The target is the bacterial toxin RelG: MPPAYRVVSTSHFARDYRTLIKRNPQVIPLIEAMIEALRQDPYNRTKQHRIKKLKGLKVGEGQWRIALGDYRIRYDIVGREVVLYTCKLRREAYRR

The starting binder is a nanobody, numbered sequentially along its chain: QVQLVESGGSLVQPGGSLRLSCAASGRTSSLRSIGWFRQAPGKEREFVAAIDLSGGSTNYADSAKGRFTLSRDNTKNTVYLQMNSLKPDDTAVYYCAAVLLVFTFTDPDLAAYWGQGTQVTVSS

Co-folded model of the target and the binder:
């Protein structure tokens, strides 16, 4: 079995997370599920996840996006680490 | 997904000792750390101590260093806070909390799961 990726938060992701769970703590299991998917398959090699690579972005800006329900996480992959940048409700994810 | 249950809060005299327990049940594989926060009347909730579930390393607030010891019983999924040399300033509701694997901060606003709290009162 390939080793899991180490998933880490930025301060921006932590702020987004704090806002979301304050409004609706039921989002926590959805965020946990997305994080687990990223630990195992951040490139979506299994094609089992709602993951896409966004165009026109650099590493450090969150080139990747995973979706579950109405929520989106933006992230980058650097070696064996997945760095989380944002976590937003779909309607709020229109803004950078 | 995770339930946290505190116990052990009591009334003690200054200089006394008390041991708090936090029993975790459910799916704990998504957690980075379990620890303790406290809230005195009229004050914000503040970090006390936390233990990393993967390596067992501990982290203490300055107010707790040298007096409080955090430990874990791996067989029971339980975290203990041994509090010695208690002072009236330690009077607070003590909350057990758990933080998701991705976080490295001790900010109470990042905790995913909270217990209901246990009252510790230190008075002469």
């Amino acid at each position: 079995m390939p080793p899991a990726y180490r998933v880490v938060s930025t301060s921006h992701f932590a702020r987004d997370y704090r806002t979301l769970i304050k409004r609706n703590p039921q989002v926590i299991p959805l965020i946990e599920a997305m994080i687990e998917a990223l630990r195992q398959d951040p490139y979506n090699r299994t094609k089992q996840h709602r993951i896409k690579k966004l165009k026109g972005l650099k590493v450090g800006e969150g080139q990747w996006r995973i979706a579950l329900g109405d929520y989106r996480i933006r992230y980058d992959i650097v070696g064996r680490e997945v760095v989380l940048y944002t976590c937003k409700l779909r309607r709020e994810a229109y803004r950078r | 997904q995770v339930q946290l249950v505190e116990s052990g809060g009591s009334l003690v005299q200054p200089g006394g000792s008390l041991r708090l327990s936090c029993a975790a049940s459910g799916r704990t594989s998504s957690l980075r750390s379990i620890g303790w926060f406290r809230q005195a009347p009229g004050k914000e909730r503040e970090f006390v101590a936390a233990i990393d579930l993967s390596g067992g390393s501990t982290n203490y607030a300055d107010s707790a260093k040298g007096r409080f010891t955090l430990s874990r019983d791996n067989t029971k999924n339980t975290v203990y806070l041994q509090m010695n040399s208690l002072k009236p300033d330690d009077t607070a509701v003590y909350y057990c909390a758990a933080v998701l694997l991705v976080f490295t901060f001790t900010d109470p606003d990042l905790a995913a799961y909270w217990g209901q709290g246990t009252q510790v009162t230190v008075s002469s």

All structures and changes in binding described here come from computer prediction, not from laboratory measurement.

What happens with Ser30→Gly/Leu100→Asn/Phe105→His? In the binder's CDR1, Ser30 grazes the target's Glu32. In CDR3, Leu100 rests against the target's Tyr17 and Glu32, and Phe105 against its Ala14.

The variant is expected to reduce affinity greatly, so the starting design stays. No reliable bound arrangement emerges. Putting polar side chains in place of hydrophobic ones may weaken packing against the target's helices, but the three mutations cannot be judged separately.

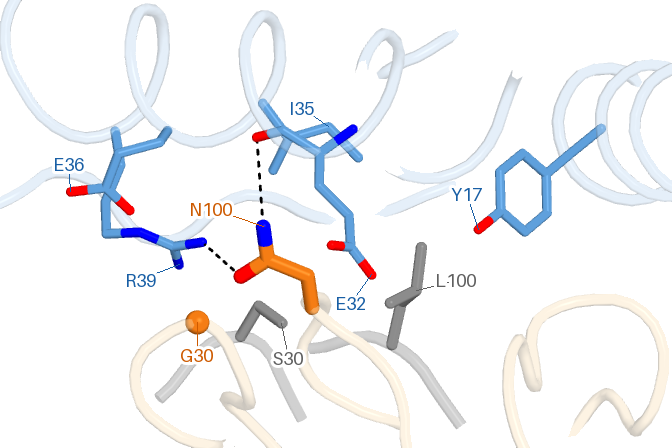
Leu100→Asn and Ser30→Gly near the target's Tyr17, Glu32 and Arg39, with old side chains gray, new ones orange and target residues blue. These views use one predicted model apiece and draw its polar contacts as dashes; the text counts only contacts that most of the models share.

How does Thr104→Glu fare, at a CDR3 position that makes no steady contact with the target?

It brings a predicted gain and becomes the best design so far. Glu104 has no steady partner either. Elsewhere, the binder's Leu110 gains a backbone hydrogen bond to the target's Tyr17, and its Arg32 no longer lies near the like-charged Arg6 of the target, though its Val102 loses a backbone hydrogen bond with the target's Ser9. The benefit may come indirectly, through a shift in the loop.

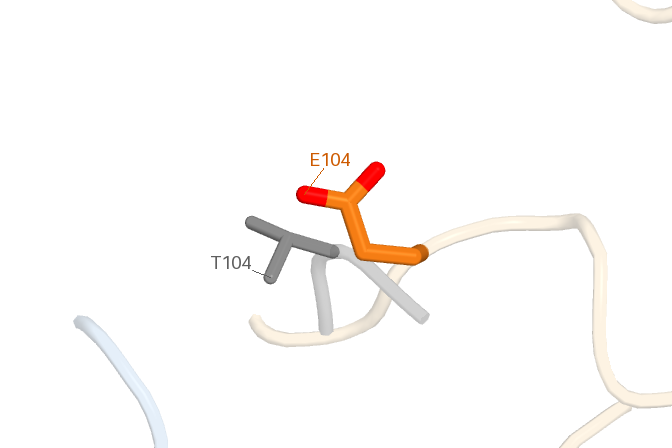
Thr104→Glu, with no target residue near enough to draw.

What follows from Arg32→Gln, given that this CDR1 arginine now has no lasting contact with the target?

A large loss is predicted, and the arginine stays. Gln32 only brushes the target's Val7. The binder's Leu100 and Leu101 pick up contact with the target's Ile35, and Leu101 with Phe13, while Val102 leaves the target's Val7, Ser9 and Ile35. In this sequence, the mutation seems to unseat CDR3 from the target's strand.

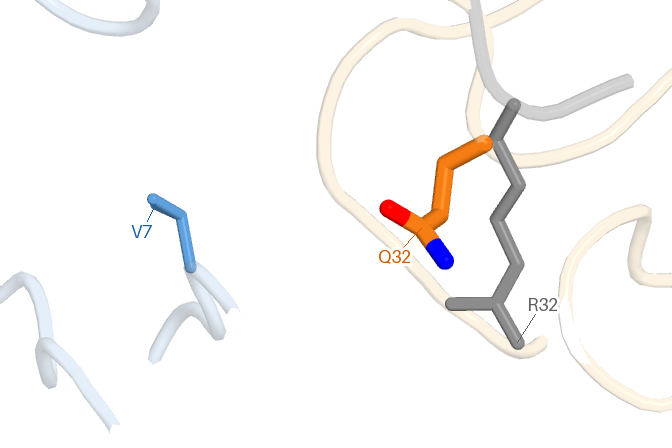
Arg32→Gln beside the target's Val7.

What about Arg32→Gln/Val102→Leu/Phe103→Ile? The binder's Arg32 has no steady partner, its Val102 nestles among the target's Val7, Val8, Ser9, Ile35 and Leu84, and its Phe103 covers Ser9, Phe13, Ala14 and Tyr17.

This is expected to be a much weaker binder than the best design so far. Leu102 meets only the target's Arg6 and Val8, Ile103 hardly reaches Ala14, and Gln32 skims Arg39. The binder's Leu101 moves onto the target's Phe13 and Tyr17, but Leu110 loses its hydrogen bond to Tyr17. The new packing probably fails to make up for what is given away.

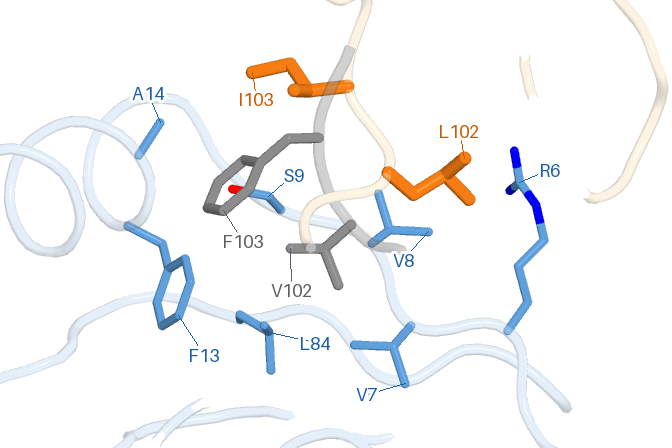
Val102→Leu and Phe103→Ile with the target's Arg6 to Ser9, Phe13 and Ala14.

What does Val102→Tyr do where the binder's valine sits against the target's Val7, Val8, Ser9, Ile35 and Leu84?

It is expected to reduce affinity sharply and is dropped. The prediction finds no convincing way to dock the variant. A rigid aromatic ring with a polar tip is probably too bulky for this spot beside the strand.

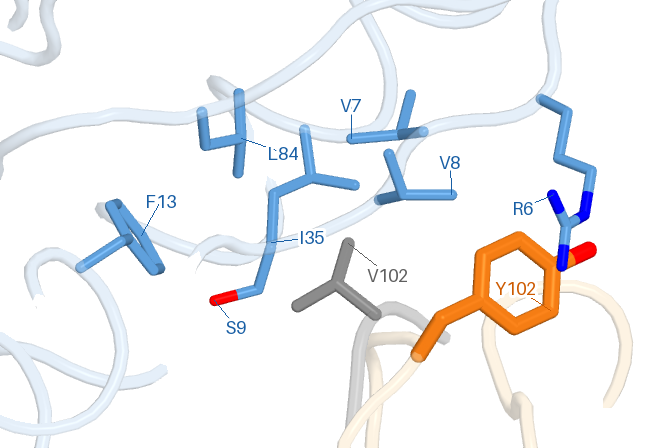
Val102→Tyr among the target's Val7, Val8, Ser9, Ile35 and Leu84.

How does Ile34→Met/Val99→Thr/Val102→Leu compare? The binder's Ile34 in CDR1 and Val99 in CDR3 lack steady target contacts, while Val102 lies against the target's strand, Ile35 and Leu84.

The result is a large predicted loss, and the variant is set aside. Leu102 holds only the target's Val8, Thr99 just reaches Tyr17, and Met34 has no partner. Although the binder's Leu101 gains the target's Phe13 and Tyr17, Leu100 leaves Tyr17 and Phe103 leaves Ser9 and Phe13. CDR3 appears poorly seated, with no single mutation clearly responsible.

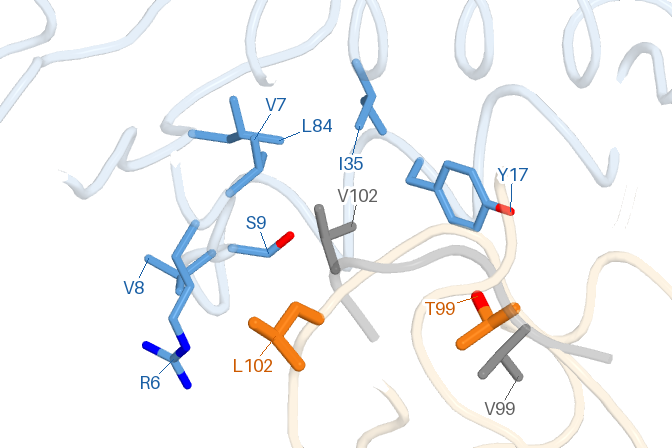
Val102→Leu and Val99→Thr with the target's Arg6 to Ser9 and Tyr17.

And Arg32→Gln/Val99→Thr/Val102→Leu? Again, the binder's Arg32 and Val99 have no steady partners, and Val102 touches the target's Val7 to Ser9, Ile35 and Leu84.

This combination is expected to enhance affinity, and all three mutations are carried forward. Leu102 lies along the target's Arg6, Val7 and Val8 and forms a backbone hydrogen bond with Ser9, as paired strands do. Gln32 lightly touches the target's Arg39, and Thr99 its Tyr17. The binder's Leu101 settles on Phe13, Ala14 and Tyr17 as Phe103 withdraws from Phe13 and Tyr17. Each mutation has already appeared in a losing variant, so the three probably depend on one another to seat the loop.

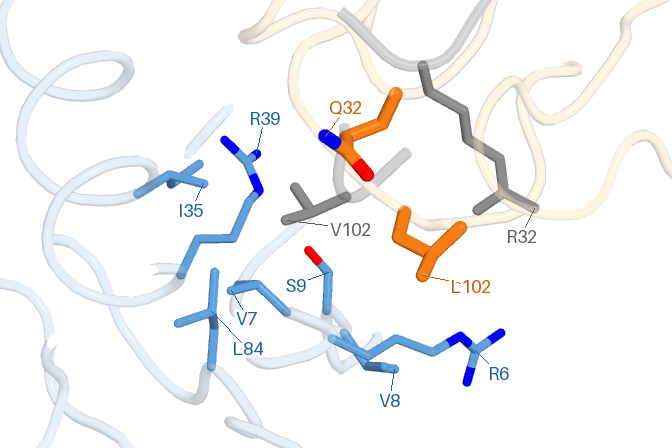
Val102→Leu and Arg32→Gln with the target's Arg6 to Ser9 and Arg39.

What comes of Leu31→Val/Ile34→Met, at two CDR1 positions with no steady hold on the target?

The variant is expected to be a stronger binder and takes over as the best design so far. Neither new side chain engages the target, so the contacts do not explain the gain. An effect on the nanobody's own packing is possible.

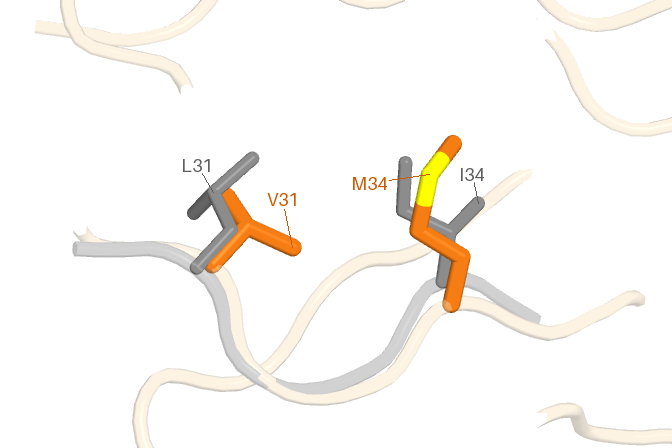
Leu31→Val and Ile34→Met, with no target residue close enough to show.

Where does Asp52→Glu/Phe103→Ile lead? The binder's Asp52 in CDR2 has no regular partner, and Phe103 now lies over the target's Ser9, Thr10, Ser11 and Ala14.

Predicted affinity is essentially unchanged, and neither mutation is adopted here. Glu52 grazes the target's Arg6, Ile103 makes faint contact with Ser9 and Ala14, and the binder's Asp109 leaves the target's Lys22. The ring at 103 may be dispensable now that Leu101 covers the nearby helix, although the two mutations could also offset each other.

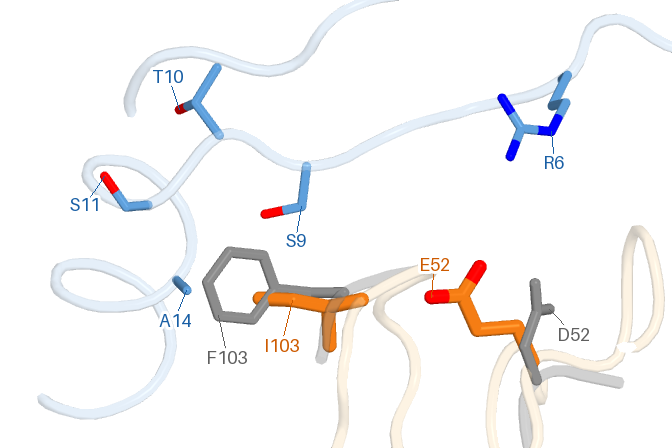
Phe103→Ile and Asp52→Glu near the target's Arg6, Ser9 and Ala14.

What is the effect of Ser54→Asp/Leu100→Asn/Leu101→Lys? The binder's Ser54 in CDR2 skims the target's Arg6, Leu100 sits against Tyr17, Ile31 and Glu32, and Leu101 against Ser9, Phe13, Ala14 and Tyr17.

A steep loss is predicted, and the variant is discarded. It yields no trustworthy complex. Burying an amide and a charge on this largely nonpolar surface is the likeliest problem, though Asp54 may contribute.

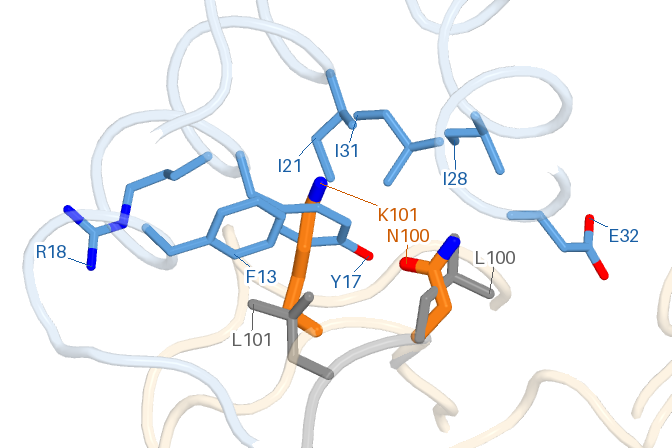
Leu101→Lys and Leu100→Asn laid onto the earlier design's pose, near the target's Phe13, Tyr17, Ile31 and Glu32.

How does Leu110→Lys turn out? This CDR3 leucine leans on the target's Ala14 and Tyr17, and its backbone forms a hydrogen bond to Tyr17.

This one mutation is expected to reduce affinity greatly, so leucine stays. No dependable binding geometry is found. Lysine probably packs less well on the helix, and it would bring a positive charge close to the target's Arg18.

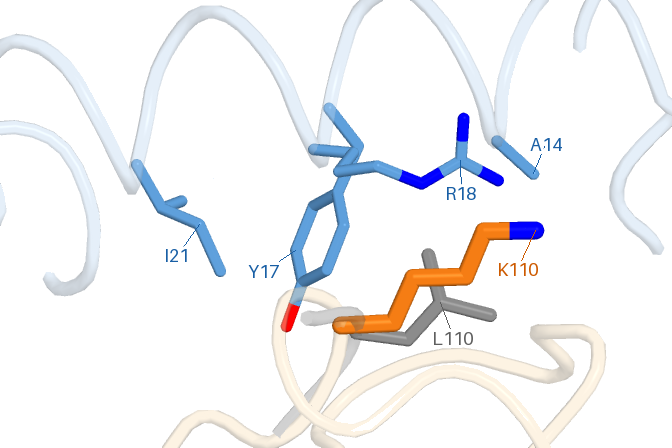
Leu110→Lys laid onto the earlier design's pose, beside the target's Ala14, Tyr17, Arg18 and Ile21.

What happens with Asp52→Glu/Phe105→Trp, when neither binder residue currently makes steady contact with the target?

The variant is expected to be a far weaker binder and is not kept. Glu52 forms a salt bridge with the target's Arg6 and the binder's Gln32 engages Val7, while Trp105 has no partner. However, the binder's Thr99 loses a hydrogen bond to the target's Tyr17, Leu100 slips off Tyr17, and Leu101 leaves Ala14. The new salt bridge apparently cannot make up for a looser hold on the helix.

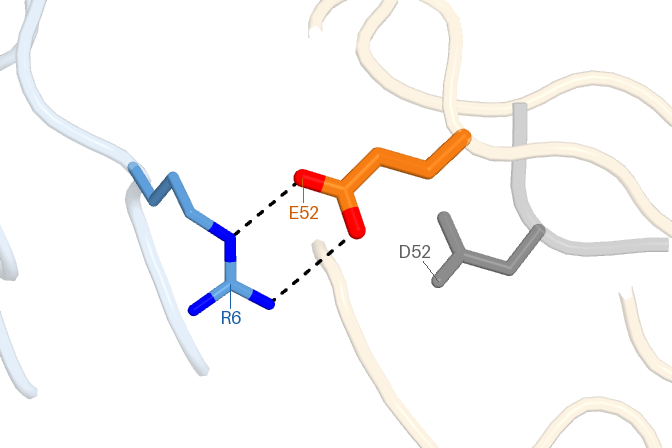
Asp52→Glu beside the target's Arg6.

What does Ser30→Asn/Leu100→Ile/Asp107→Gln bring? The binder's Ser30 now hydrogen-bonds to the target's Glu32, Leu100 touches Tyr17, Ile31 and Glu32, and Asp107 in CDR3 forms a salt bridge with Arg18.

It brings a large predicted loss, leaving the best design so far in place. Ile100 keeps the leucine's partners, but Asn30 bonds to the target's Arg39 instead, and neutral Gln107 has no steady contact. The binder's Asp109 also loses a salt bridge with the target's Lys22, and Thr99 its bond to Tyr17. Losing these polar links plausibly accounts for the drop.

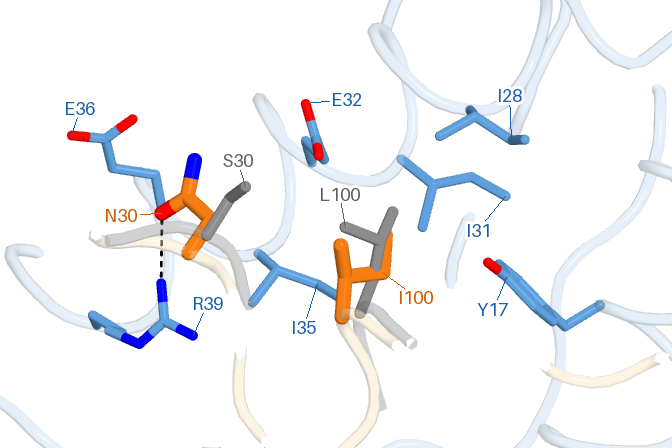
Leu100→Ile and Ser30→Asn with the target's Tyr17, Ile31, Glu32 and Arg39.

How about Leu100→Phe/Leu102→Ile/Asp107→Glu? The binder's Leu100 contacts the target's Tyr17, Ile31 and Glu32, Leu102 runs along Arg6 to Val8 with a backbone bond to Ser9, and Asp107 pairs with Arg18.

Affinity is expected to fall substantially, and the mutations are dropped. Phe100 additionally reaches the target's Ile28 and Ile35, and Glu107 keeps the salt bridge. Yet Ile102 lacks the backbone bond to Ser9, and the binder's Thr99 and Leu101 let go of Tyr17 and Ala14, respectively. The larger ring or the differently branched isoleucine may push the loop out of position.

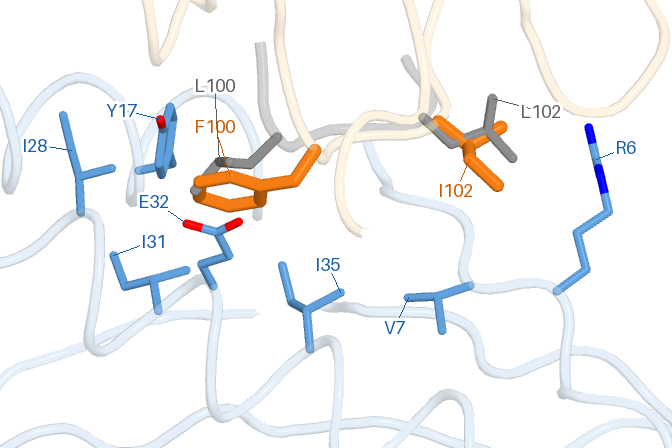
Leu100→Phe and Leu102→Ile with the target's Arg6, Val7, Tyr17, Ile28 and Ile35.

What results from Phe103→Ile/Phe105→Trp? The binder's Phe103 covers the target's Ser9, Thr10, Ser11 and Ala14, whereas Phe105 has no steady partner.

The pair is expected to enhance affinity and becomes the best design so far. Ile103 rests only on the target's Ser9, and Trp105 makes no lasting contact. The new hydrogen bonds come from CDR1: the backbone of Ser29 to the target's Arg39, Ser30 to the backbone of its Glu32, and Gln32 to the backbone of its Val7. Neither mutation gave a gain alongside Glu52, so together they may let the nanobody settle with CDR1 better placed.

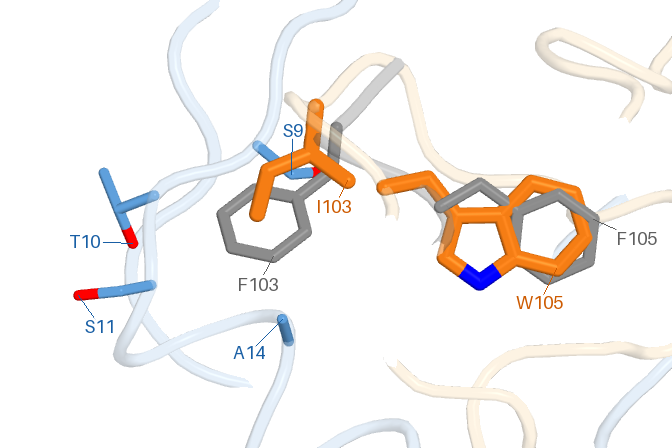
Phe103→Ile and Phe105→Trp near the target's Ser9, Thr10, Ser11 and Ala14.

What does Ile103→Pro do, where the binder's isoleucine rests on the target's Ser9?

A large loss is predicted, and isoleucine is retained. Pro103 scarcely reaches Ser9, the binder's Leu102 leaves the target's Val7, and both Thr99 and Leu110 lose their hydrogen bonds to the target's Tyr17. Proline restricts the backbone and lacks an amide hydrogen, so it probably distorts the loop.

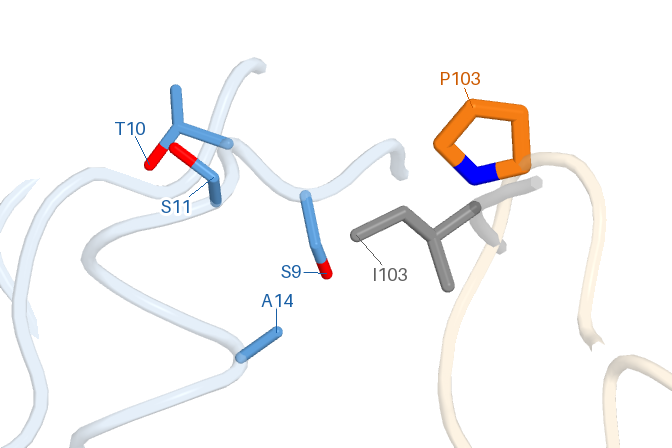
Ile103→Pro next to the target's Ser9, Thr10, Ser11 and Ala14.

How does Thr99→Ala/Leu102→Val/Glu104→Ile fare? The binder's Thr99 hydrogen-bonds to the target's Tyr17, Leu102 follows Arg6 to Val8 and bonds to the backbone of Ser9, and Glu104 has no steady partner.

The variant is expected to be a much weaker binder and is not adopted. No credible complex is predicted. Alanine cannot make the threonine's side-chain hydrogen bond, and the other mutations replace residues introduced with earlier gains, so any of them could matter. Valine served at 102 in earlier designs, so any harm it does here probably depends on its neighbours.

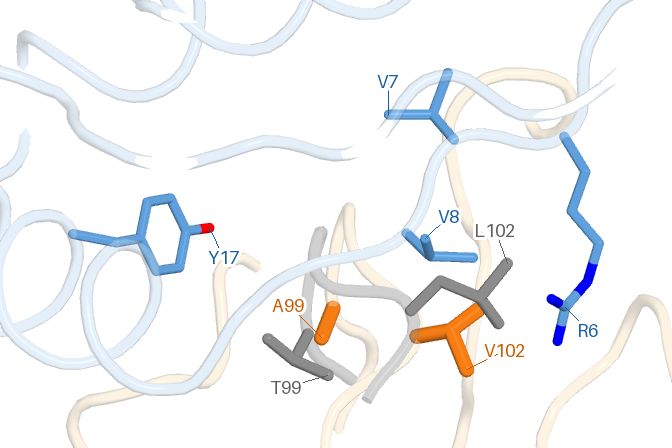
Leu102→Val and Thr99→Ala with the target's Arg6, Val7, Val8 and Tyr17.

The best design overall carries Leu31→Val/Arg32→Gln/Ile34→Met/Val99→Thr/Val102→Leu/Phe103→Ile/Thr104→Glu/Phe105→Trp. Its interface is modelled with confidence, and it is expected to be a far stronger binder than the starting nanobody.

Its sequence is: QVQLVESGGSLVQPGGSLRLSCAASGRTSSVQSMGWFRQAPGKEREFVAAIDLSGGSTNYADSAKGRFTLSRDNTKNTVYLQMNSLKPDDTAVYYCAATLLLIEWTDPDLAAYWGQGTQVTVSS

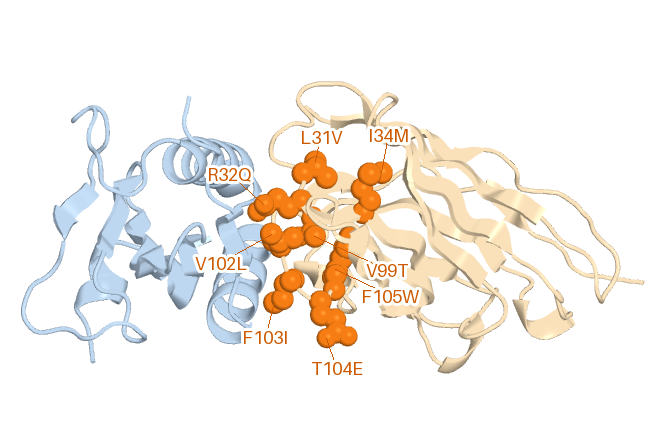
The whole final complex, with the target pale blue, the binder pale orange and side chains that differ from the start as orange spheres.

Against RelG, the predictions favor a CDR3 that lays aliphatic side chains across the target's helices and the neighbouring strand. The binder's Leu100, Leu101 and Leu110 surround the target's Tyr17 and between them cover Phe13, Ala14, Ile31 and Glu32. Leu102 follows the strand and pairs with the backbone of Ser9, with Ile103 beside it.

Polar links complete the favored interface. The binder's Thr99 hydroxyl and Leu110 backbone bond to the target's Tyr17, the acidic Asp107 pairs with Arg18, Tyr113 bonds to Glu32, and Ser54 to Arg6. In CDR1, the small or neutral polar residues Ser29, Ser30 and Gln32 reach the target's Arg39, Glu32 and Val7.

The predictions most clearly disfavor tyrosine at binder position 102, proline at 103 and lysine at 110. Evidence from combined mutations also argues against polar side chains at 100 and 101 and against removing the charge at 107. They favor preserving the bonds to the target's Tyr17 and Ser9 over adding a contact elsewhere, and they suggest judging mutations in combination, including at positions that do not touch the target.